# Changing a nanobody against pimeloyl-ACP methyl ester carboxylesterase

Target, pimeloyl-ACP methyl ester carboxylesterase from Actinomycetota: MKVDINGTTLHYVEAGTRGEPILLVHGFPETSYAFHRVMPLLAGNHRVFAVDLRGFGDSAAGDNDSATAAEDLHQLIAHFGVGPVHLVGQDIAGGAVYRLAATHPEDVRTLIAVEMGLAGYGLEALADVTHGGAWHIGVLAAPGVPEMLLAGHEREFLEYLLPAGDVGEFARTYARPGGWRGAAGLYRSMLREGDELRALPTLTMPVLAVGPFAVATMRQVAQQVTAVELDGVGHYVALEAPERLAHAVLDFIRGC

Starting nanobody, numbered sequentially along its chain: QVQLVESGGGLVQPGGSLRLSCAASGRLEDLGGPYYMAWFRQAPGQGLEAVATILNVGGITYYADSVKGRFTISRDNSKNTLYLQMNSLRAEDTAVYYCAARGMYNPDYSYWGQGTLVTVSS

The two are predicted to dock like this:
């Protein structure tokens, strides 16, 4: 499914026909395909949507930042016409889903934060390689460098980042013209936006935080945080443990 | 490869305090960029319980509910040493305490110490 909103074309997938809606938002280097095993597990009780963010997957290629992505999600929810959603965000999507929840709380029944952090609350420190940070953040944020270093090496780079298995679907759209611009834009906004995120209001909707980084982050910005840690599950939770993630989400939603 | 060595265990009375240390050495770069260090414990007849976790960058910590407010995890990056400050100790804190490490993106704790025994009893 594709929709023209906010000056771009977004791709999304849908499952289920009834119940409170769930919107799944991937991070880097994934797409909506990250949720292909989670979606059927949720769809028995819920209408489930998974979006490709601006500049990712089968959405239009091009520039992004977390504020633009938040507005995209706001207009996408209005397009669905299903009322407020249970919003699931992963990884670099954190800035977008937090901005959405804080500035449009009427769109968000709950926020489910999966292995995500926020600039202004510790996330940008991951860019500091002198203190053990992740070198790829600098590569992605530097203008022109993703194209220079990663073009023609998309699959190899994603095999380096993602858990073992077929990464071909995630690599497919990075090879297109402008395919790195969306990811690059989100990492640049991540490195700039700390003060802006700190100025946003504290979240009042219920929050589920999955993984230690999400727990530590969400406790700083939300009034009601339920914490879950899934032993033996790493950063890419929807790929590594789709059943355990779906059960945690459903249990959380039922308790609200 | 990474080597982890715990110290500081012992016998302490209820309500007392103890500080555990974990010296990390070897090829720390084998953990990748961001990595977690954690304290686990195993009480007699029980499984492993994650007690406290710290990310090597950004000051990010996590605590099990059973120890929150009583235990503090910290790190000295210049010494590559992880600490667990345990205050207000209770009999149920009696366990072997293990130091462990994993890369942030790795699902598994790949490196473990041998453990240090903490006994809380009158």

Every structure and outcome here was predicted by computer, not measured experimentally.

## P34L/V57L/Y105K

Binder P34 in CDR1 rested against target L126, G133 and A134; V57 in CDR2 against target A125, L126 and H131; and Y105 in CDR3 against target H235 and Y236. The thing to know about P34L/V57L/Y105K is that it greatly weakened the predicted interaction. No reliable pose emerged, and no single change could be blamed.

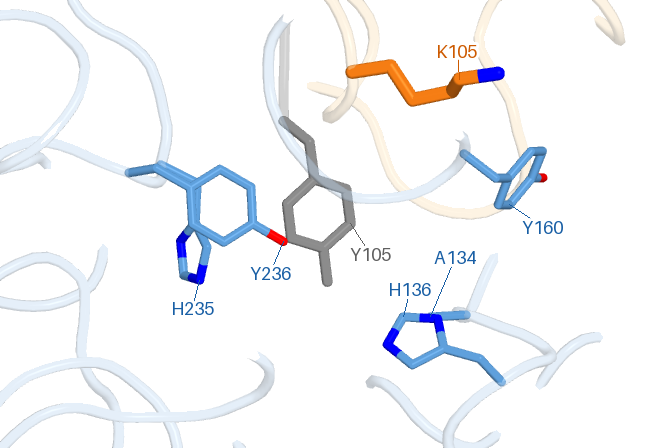
Y105K overlaid on the earlier pose near target H235 and Y236, with the old side chain gray, the new orange and target residues blue. Only one of the repeated predictions is pictured each time, with dashes for its possible hydrogen bonds; a bond that most other predictions lack is treated as absent in the text.

## P34T/Y62E/M104Q

Besides P34, this variant replaced Y62 in CDR2, which touched target P212, V215 and E229, and M104 in CDR3, which touched target L126 and F213. Relative to the running best, still the starting design, it sharply weakened the modelled association. The binder could not be placed confidently, perhaps because polar side chains suited these largely hydrophobic patches poorly.

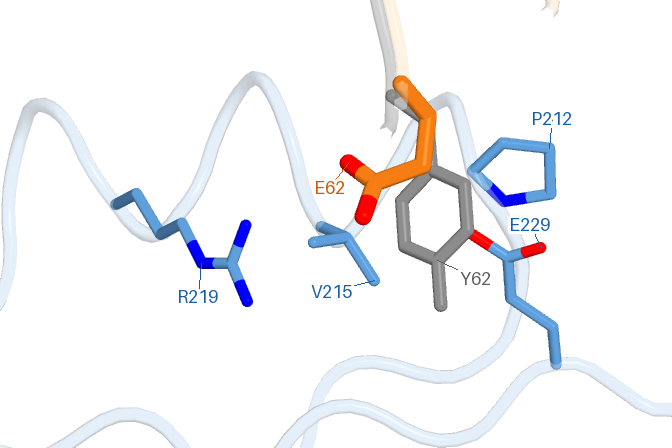
Y62E beside target P212, V215, R219 and E229.

## Y105F

This change removed the hydroxyl from the ring lying against target H235 and Y236. Y105F was predicted to make the binder neither tighter nor looser, and was not kept. F105 retained target H235 but not Y236, while binder L55 gained target F213. The hydroxyl appeared dispensable.

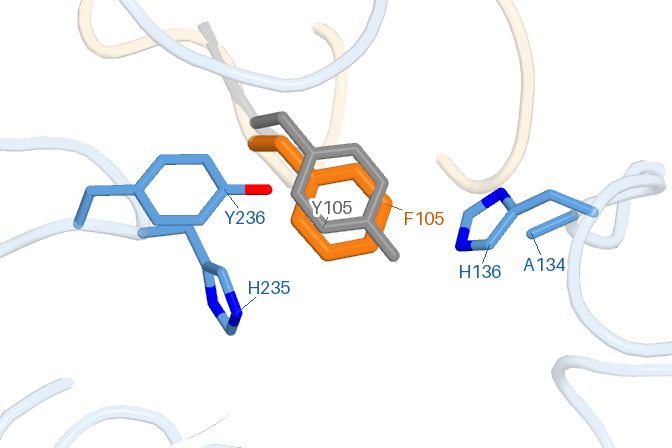
Y105F beside target H136, H235 and Y236.

## N106P

Binder N106 in CDR3 only grazed target G234. For N106P, computed binding was steady, so the starting design stayed. Proline brushed target Y160 and L161. Binder Y36 gained a hydrogen bond to target E115, and binder F40 and T53 met target D231 and P212, respectively. Losses possibly offset this: binder M104 left target F213, and binder P107 left target V233.

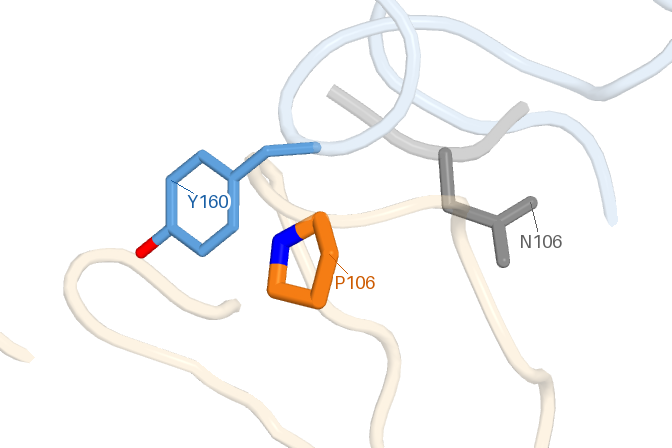
N106P near target Y160, with the old binder overlaid on the new pose.

## P34F/Y36M/Y105T

Binder Y36 in CDR1, which leaned on target P212, was replaced along with P34 and Y105. With these changes, the binder was predicted to grip far worse. No dependable pose remained to explain why, although removing two aromatic rings from the interface may have contributed.

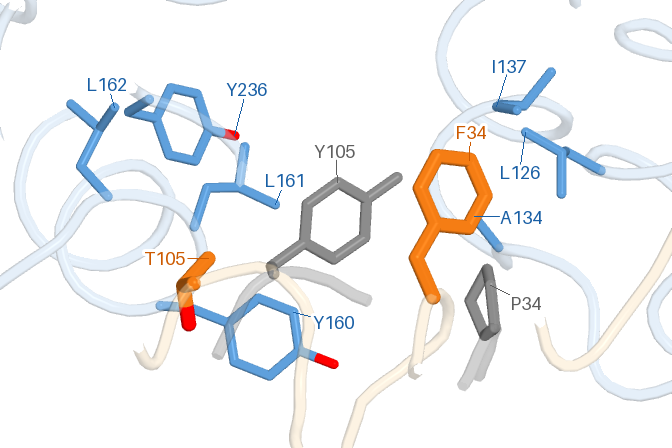
P34F and Y105T with target L126, A134, Y160 and Y236.

## T61I/M104F/S110A

Binder T61 in CDR2 grazed target A216, M104 lay against target L126 and F213, and S110 in CDR3 had no lasting contact. All three were changed, and the predicted outcome for binding was an improvement. This variant became the running best.

F104 sat against target F213 and H235, I61 still grazed target A216, and A110 remained uninvolved. Binder L55 and P107 gained target F213 and G232, respectively, and binder D65 formed a salt bridge with target R219. A phenyl ring plausibly suited its aromatic neighbours, but its effect was not isolated.

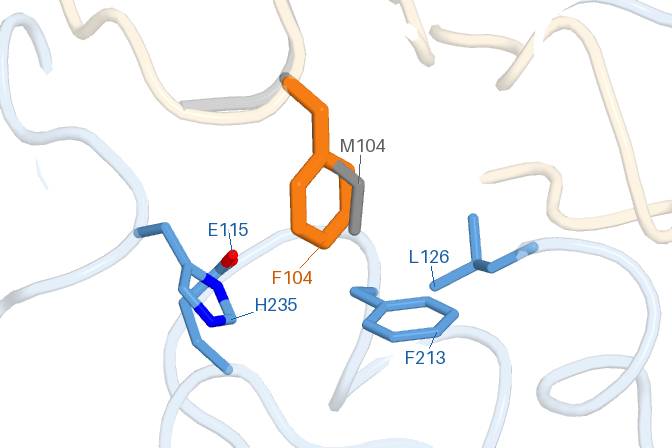
M104F among target E115, L126, F213 and H235.

## I60M

Binder I60 in CDR2 touched target F213 and A216. The thing to know about I60M is that it weakened the predicted interaction, and it was dropped. Methionine kept both partners and added target G122 and T217, while binder Y105 lost a contact with target H136. The extra reach may not have repaid the cost of ordering a more flexible side chain.

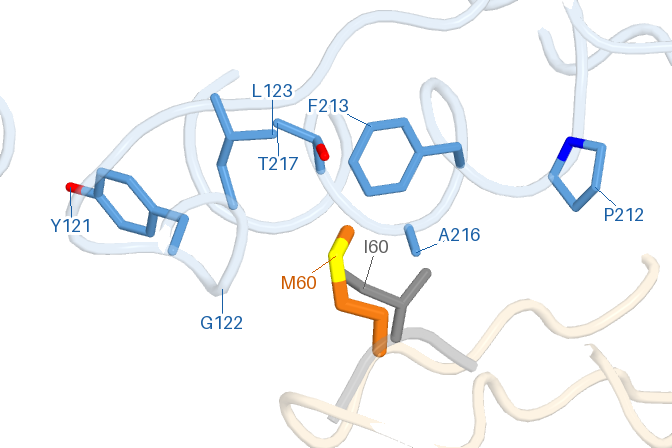
I60M beside target G122, F213, A216 and T217.

## V57L

Binder V57 nestled against target A125, L126 and H131. Relative to the running best, V57L weakened the computed association. Leucine kept the same partners, but binder L55 lost target F213, suggesting that the added bulk disturbed CDR2.

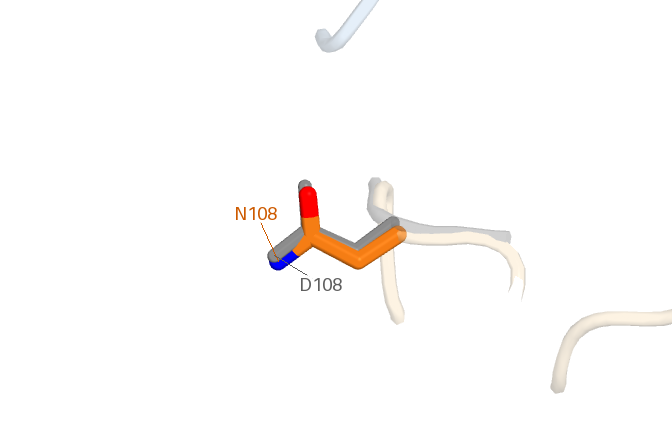
D108N, a separate CDR3 change, with no target residue close enough to draw.

Correction of order: the D108N variant described next came before V57L, and both were made from the same running best.

## D108N

Binder D108 in CDR3 had no persistent target contact. D108N was predicted to make the binder neither tighter nor looser, and was not kept. Asparagine found no partner either, so the charge here probably mattered little.

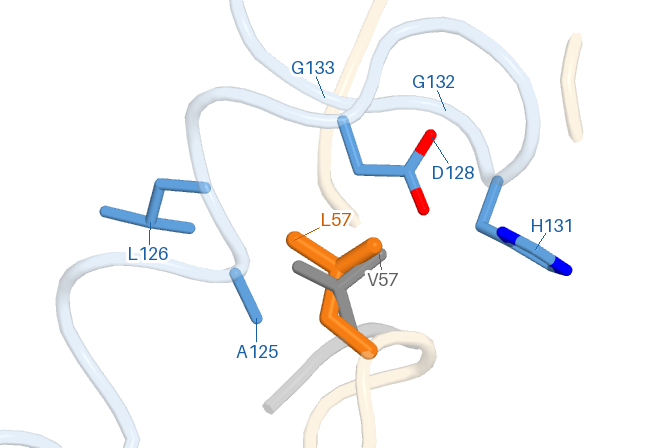
V57L, the CDR2 change described above, beside target A125, L126 and H131.

## V57M

Methionine replaced the same valine beside target A125, L126 and H131. For V57M, predicted binding was much lower, and valine stayed. M57 lost target H131, and the salt bridge between binder D65 and target R219 disappeared. As with leucine, a longer side chain seemed to fit poorly.

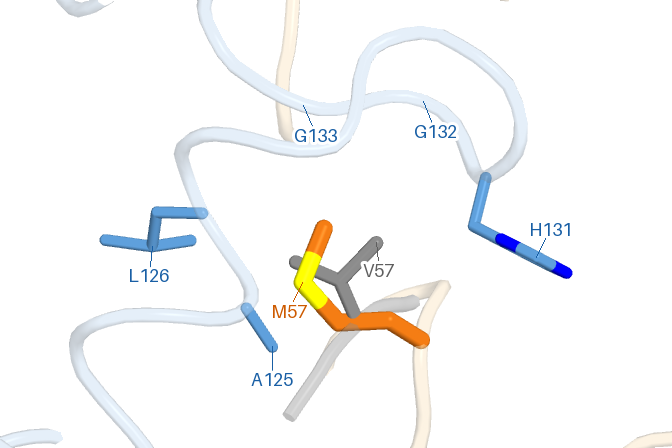
V57M beside target A125, L126 and H131.

## P34F

Binder P34, lying against target L126, G133 and A134, was now changed alone. With P34F, the binder was predicted to grip far worse, so proline stayed. There was no trustworthy pose to inspect. Proline's compact ring may have fitted close to the small target residues, or its rigidity may have shaped CDR1.

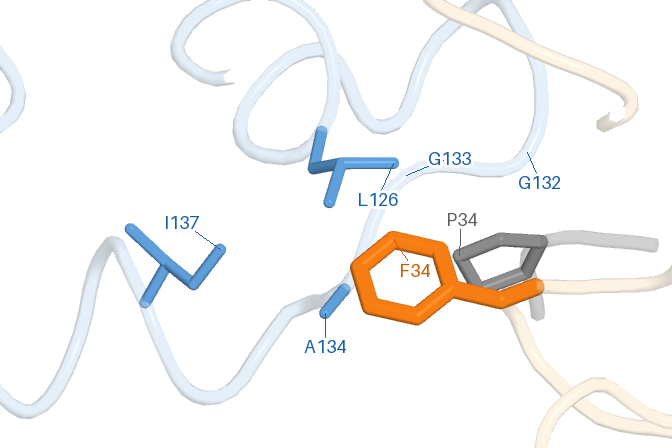
P34F beside target L126, G133 and A134.

## N106D

In the running best, binder N106 had no steady partner. It was changed to aspartate, and the computed outcome for binding was an improvement, which was carried forward. D106 only skimmed target G234, but neighbouring binder Y105 gained a backbone-to-backbone hydrogen bond with target H235. The benefit was probably indirect, through the positioning of CDR3.

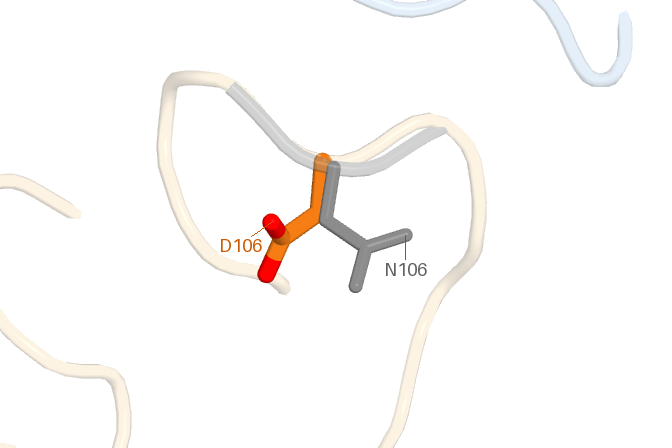
N106D, with no target residue near enough to be shown.

## I61T

This change restored threonine where binder I61 grazed target A216. The thing to know about I61T is that it left the predicted interaction about the same, so I61 stayed. Threonine made the same light contact, and binder Y36 gained a hydrogen bond to the backbone of target F213. The earlier three-change gain therefore probably owed little to T61I.

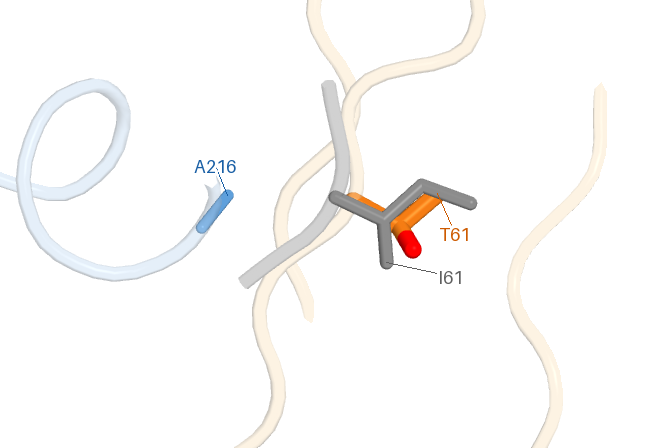
I61T beside target A216.

## Y62R

Binder Y62 lay across target P212, V215 and E229. Relative to the running best, Y62R weakened the modelled association and was discarded. Arginine kept target V215 and formed a salt bridge with target E229, and binder Y36 bonded to the backbone of target F213. However, contact with target P212 was lost, and the charge pair apparently could not replace that nonpolar packing.

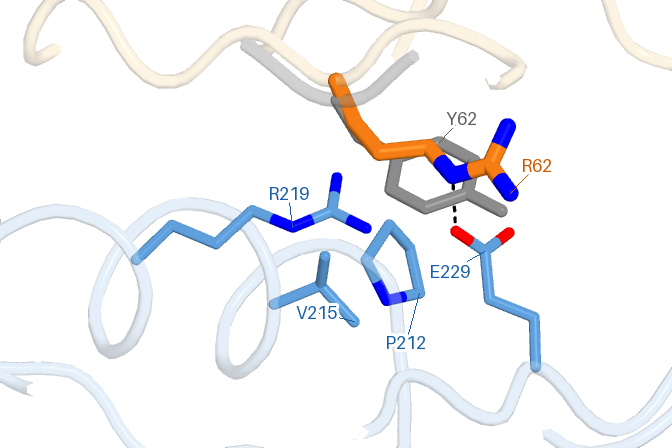
Y62R beside target P212, V215 and E229.

## Y62L

Leucine next replaced the same tyrosine on target P212, V215 and E229. Y62L was predicted to make a tighter binder and became the running best. L62 held target P212 and V215 while releasing E229, and binder Y36 again bonded to the backbone of target F213. Since that bond also appeared with I61T and Y62R, leucine's hydrophobic fit was the likelier explanation.

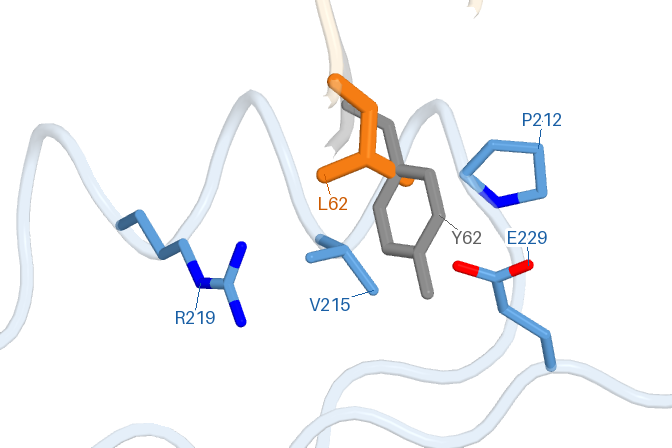
Y62L beside target P212, V215 and E229.

## Y36L

Binder Y36 now both rested on target P212 and hydrogen-bonded to the backbone of target F213. For Y36L, expected binding was lower, so tyrosine stayed. Leucine lost the bond and scarcely reached target P212, suggesting that this position needed tyrosine's length and polar tip.

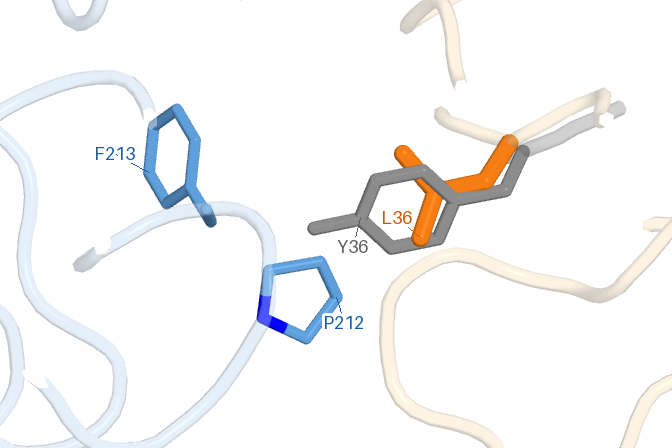
Y36L beside target P212 and F213.

## G32I/P34I/V57E

Binder G32 in CDR1 had no stable contact, while binder P34 and V57 both touched target L126 and nearby residues. With these changes, the binder was predicted to grip worse, and none was kept.

I32 met target T130 and made a backbone hydrogen bond with target G132. Binder Y35 gained target L126 and G132, and binder N77 gained target H131. However, I34 only brushed target H131 and G132, and E57 had no steady partner. Binder Y36 and Y105 lost their hydrogen bonds. These losses seemingly outweighed both the new contacts and the relief of a like-charge pairing between binder K68 and target R219.

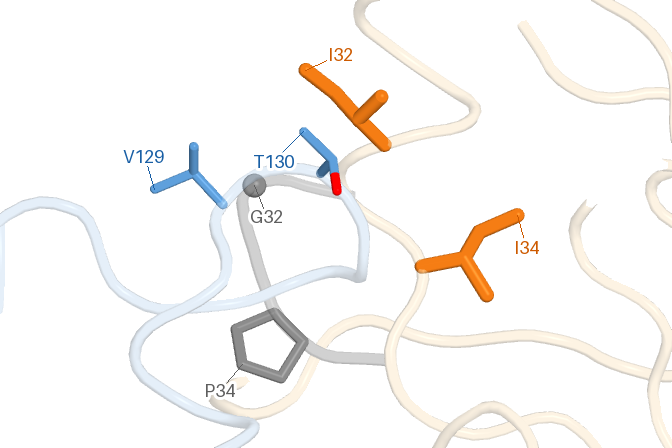
P34I and G32I near target V129 and T130, with the old binder overlaid on the new pose.

## T61I/Y62L/M104F/N106D/S110A

The overall best design carried these changes and was predicted to bind far better than the start, with a confidently modelled interface.

Final sequence: QVQLVESGGGLVQPGGSLRLSCAASGRLEDLGGPYYMAWFRQAPGQGLEAVATILNVGGIILYADSVKGRFTISRDNSKNTLYLQMNSLRAEDTAVYYCAARGFYDPDYAYWGQGTLVTVSS

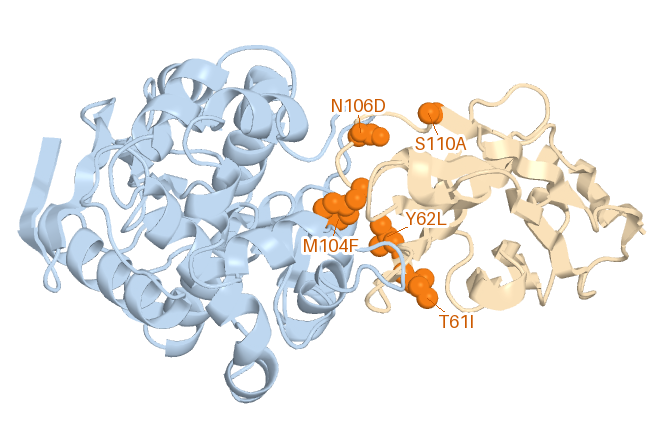
The whole final complex, with the target pale blue, the binder pale orange and side chains differing from the start as orange spheres.

## What this target wants from a binder

The predictions favored compact nonpolar side chains around target L126, namely binder P34 and V57. Along target P212, F213 and V215, they favored branched hydrophobic residues at binder 55, 60 and 62, plus a hydrogen-bonding tyrosine at 36. In CDR3, the preferred design set aromatic rings at 104 and 105 against target H235 and P107 against target G232 and V233, with D106 apparently helping indirectly.

They disfavored replacing binder P34, lengthening V57, shortening Y36, and placing methionine at 60 or charge at 62. The changes tried at binder 61 and 108 mattered little. Extra contacts, even a salt bridge, did not reliably improve predicted binding when existing packing was lost.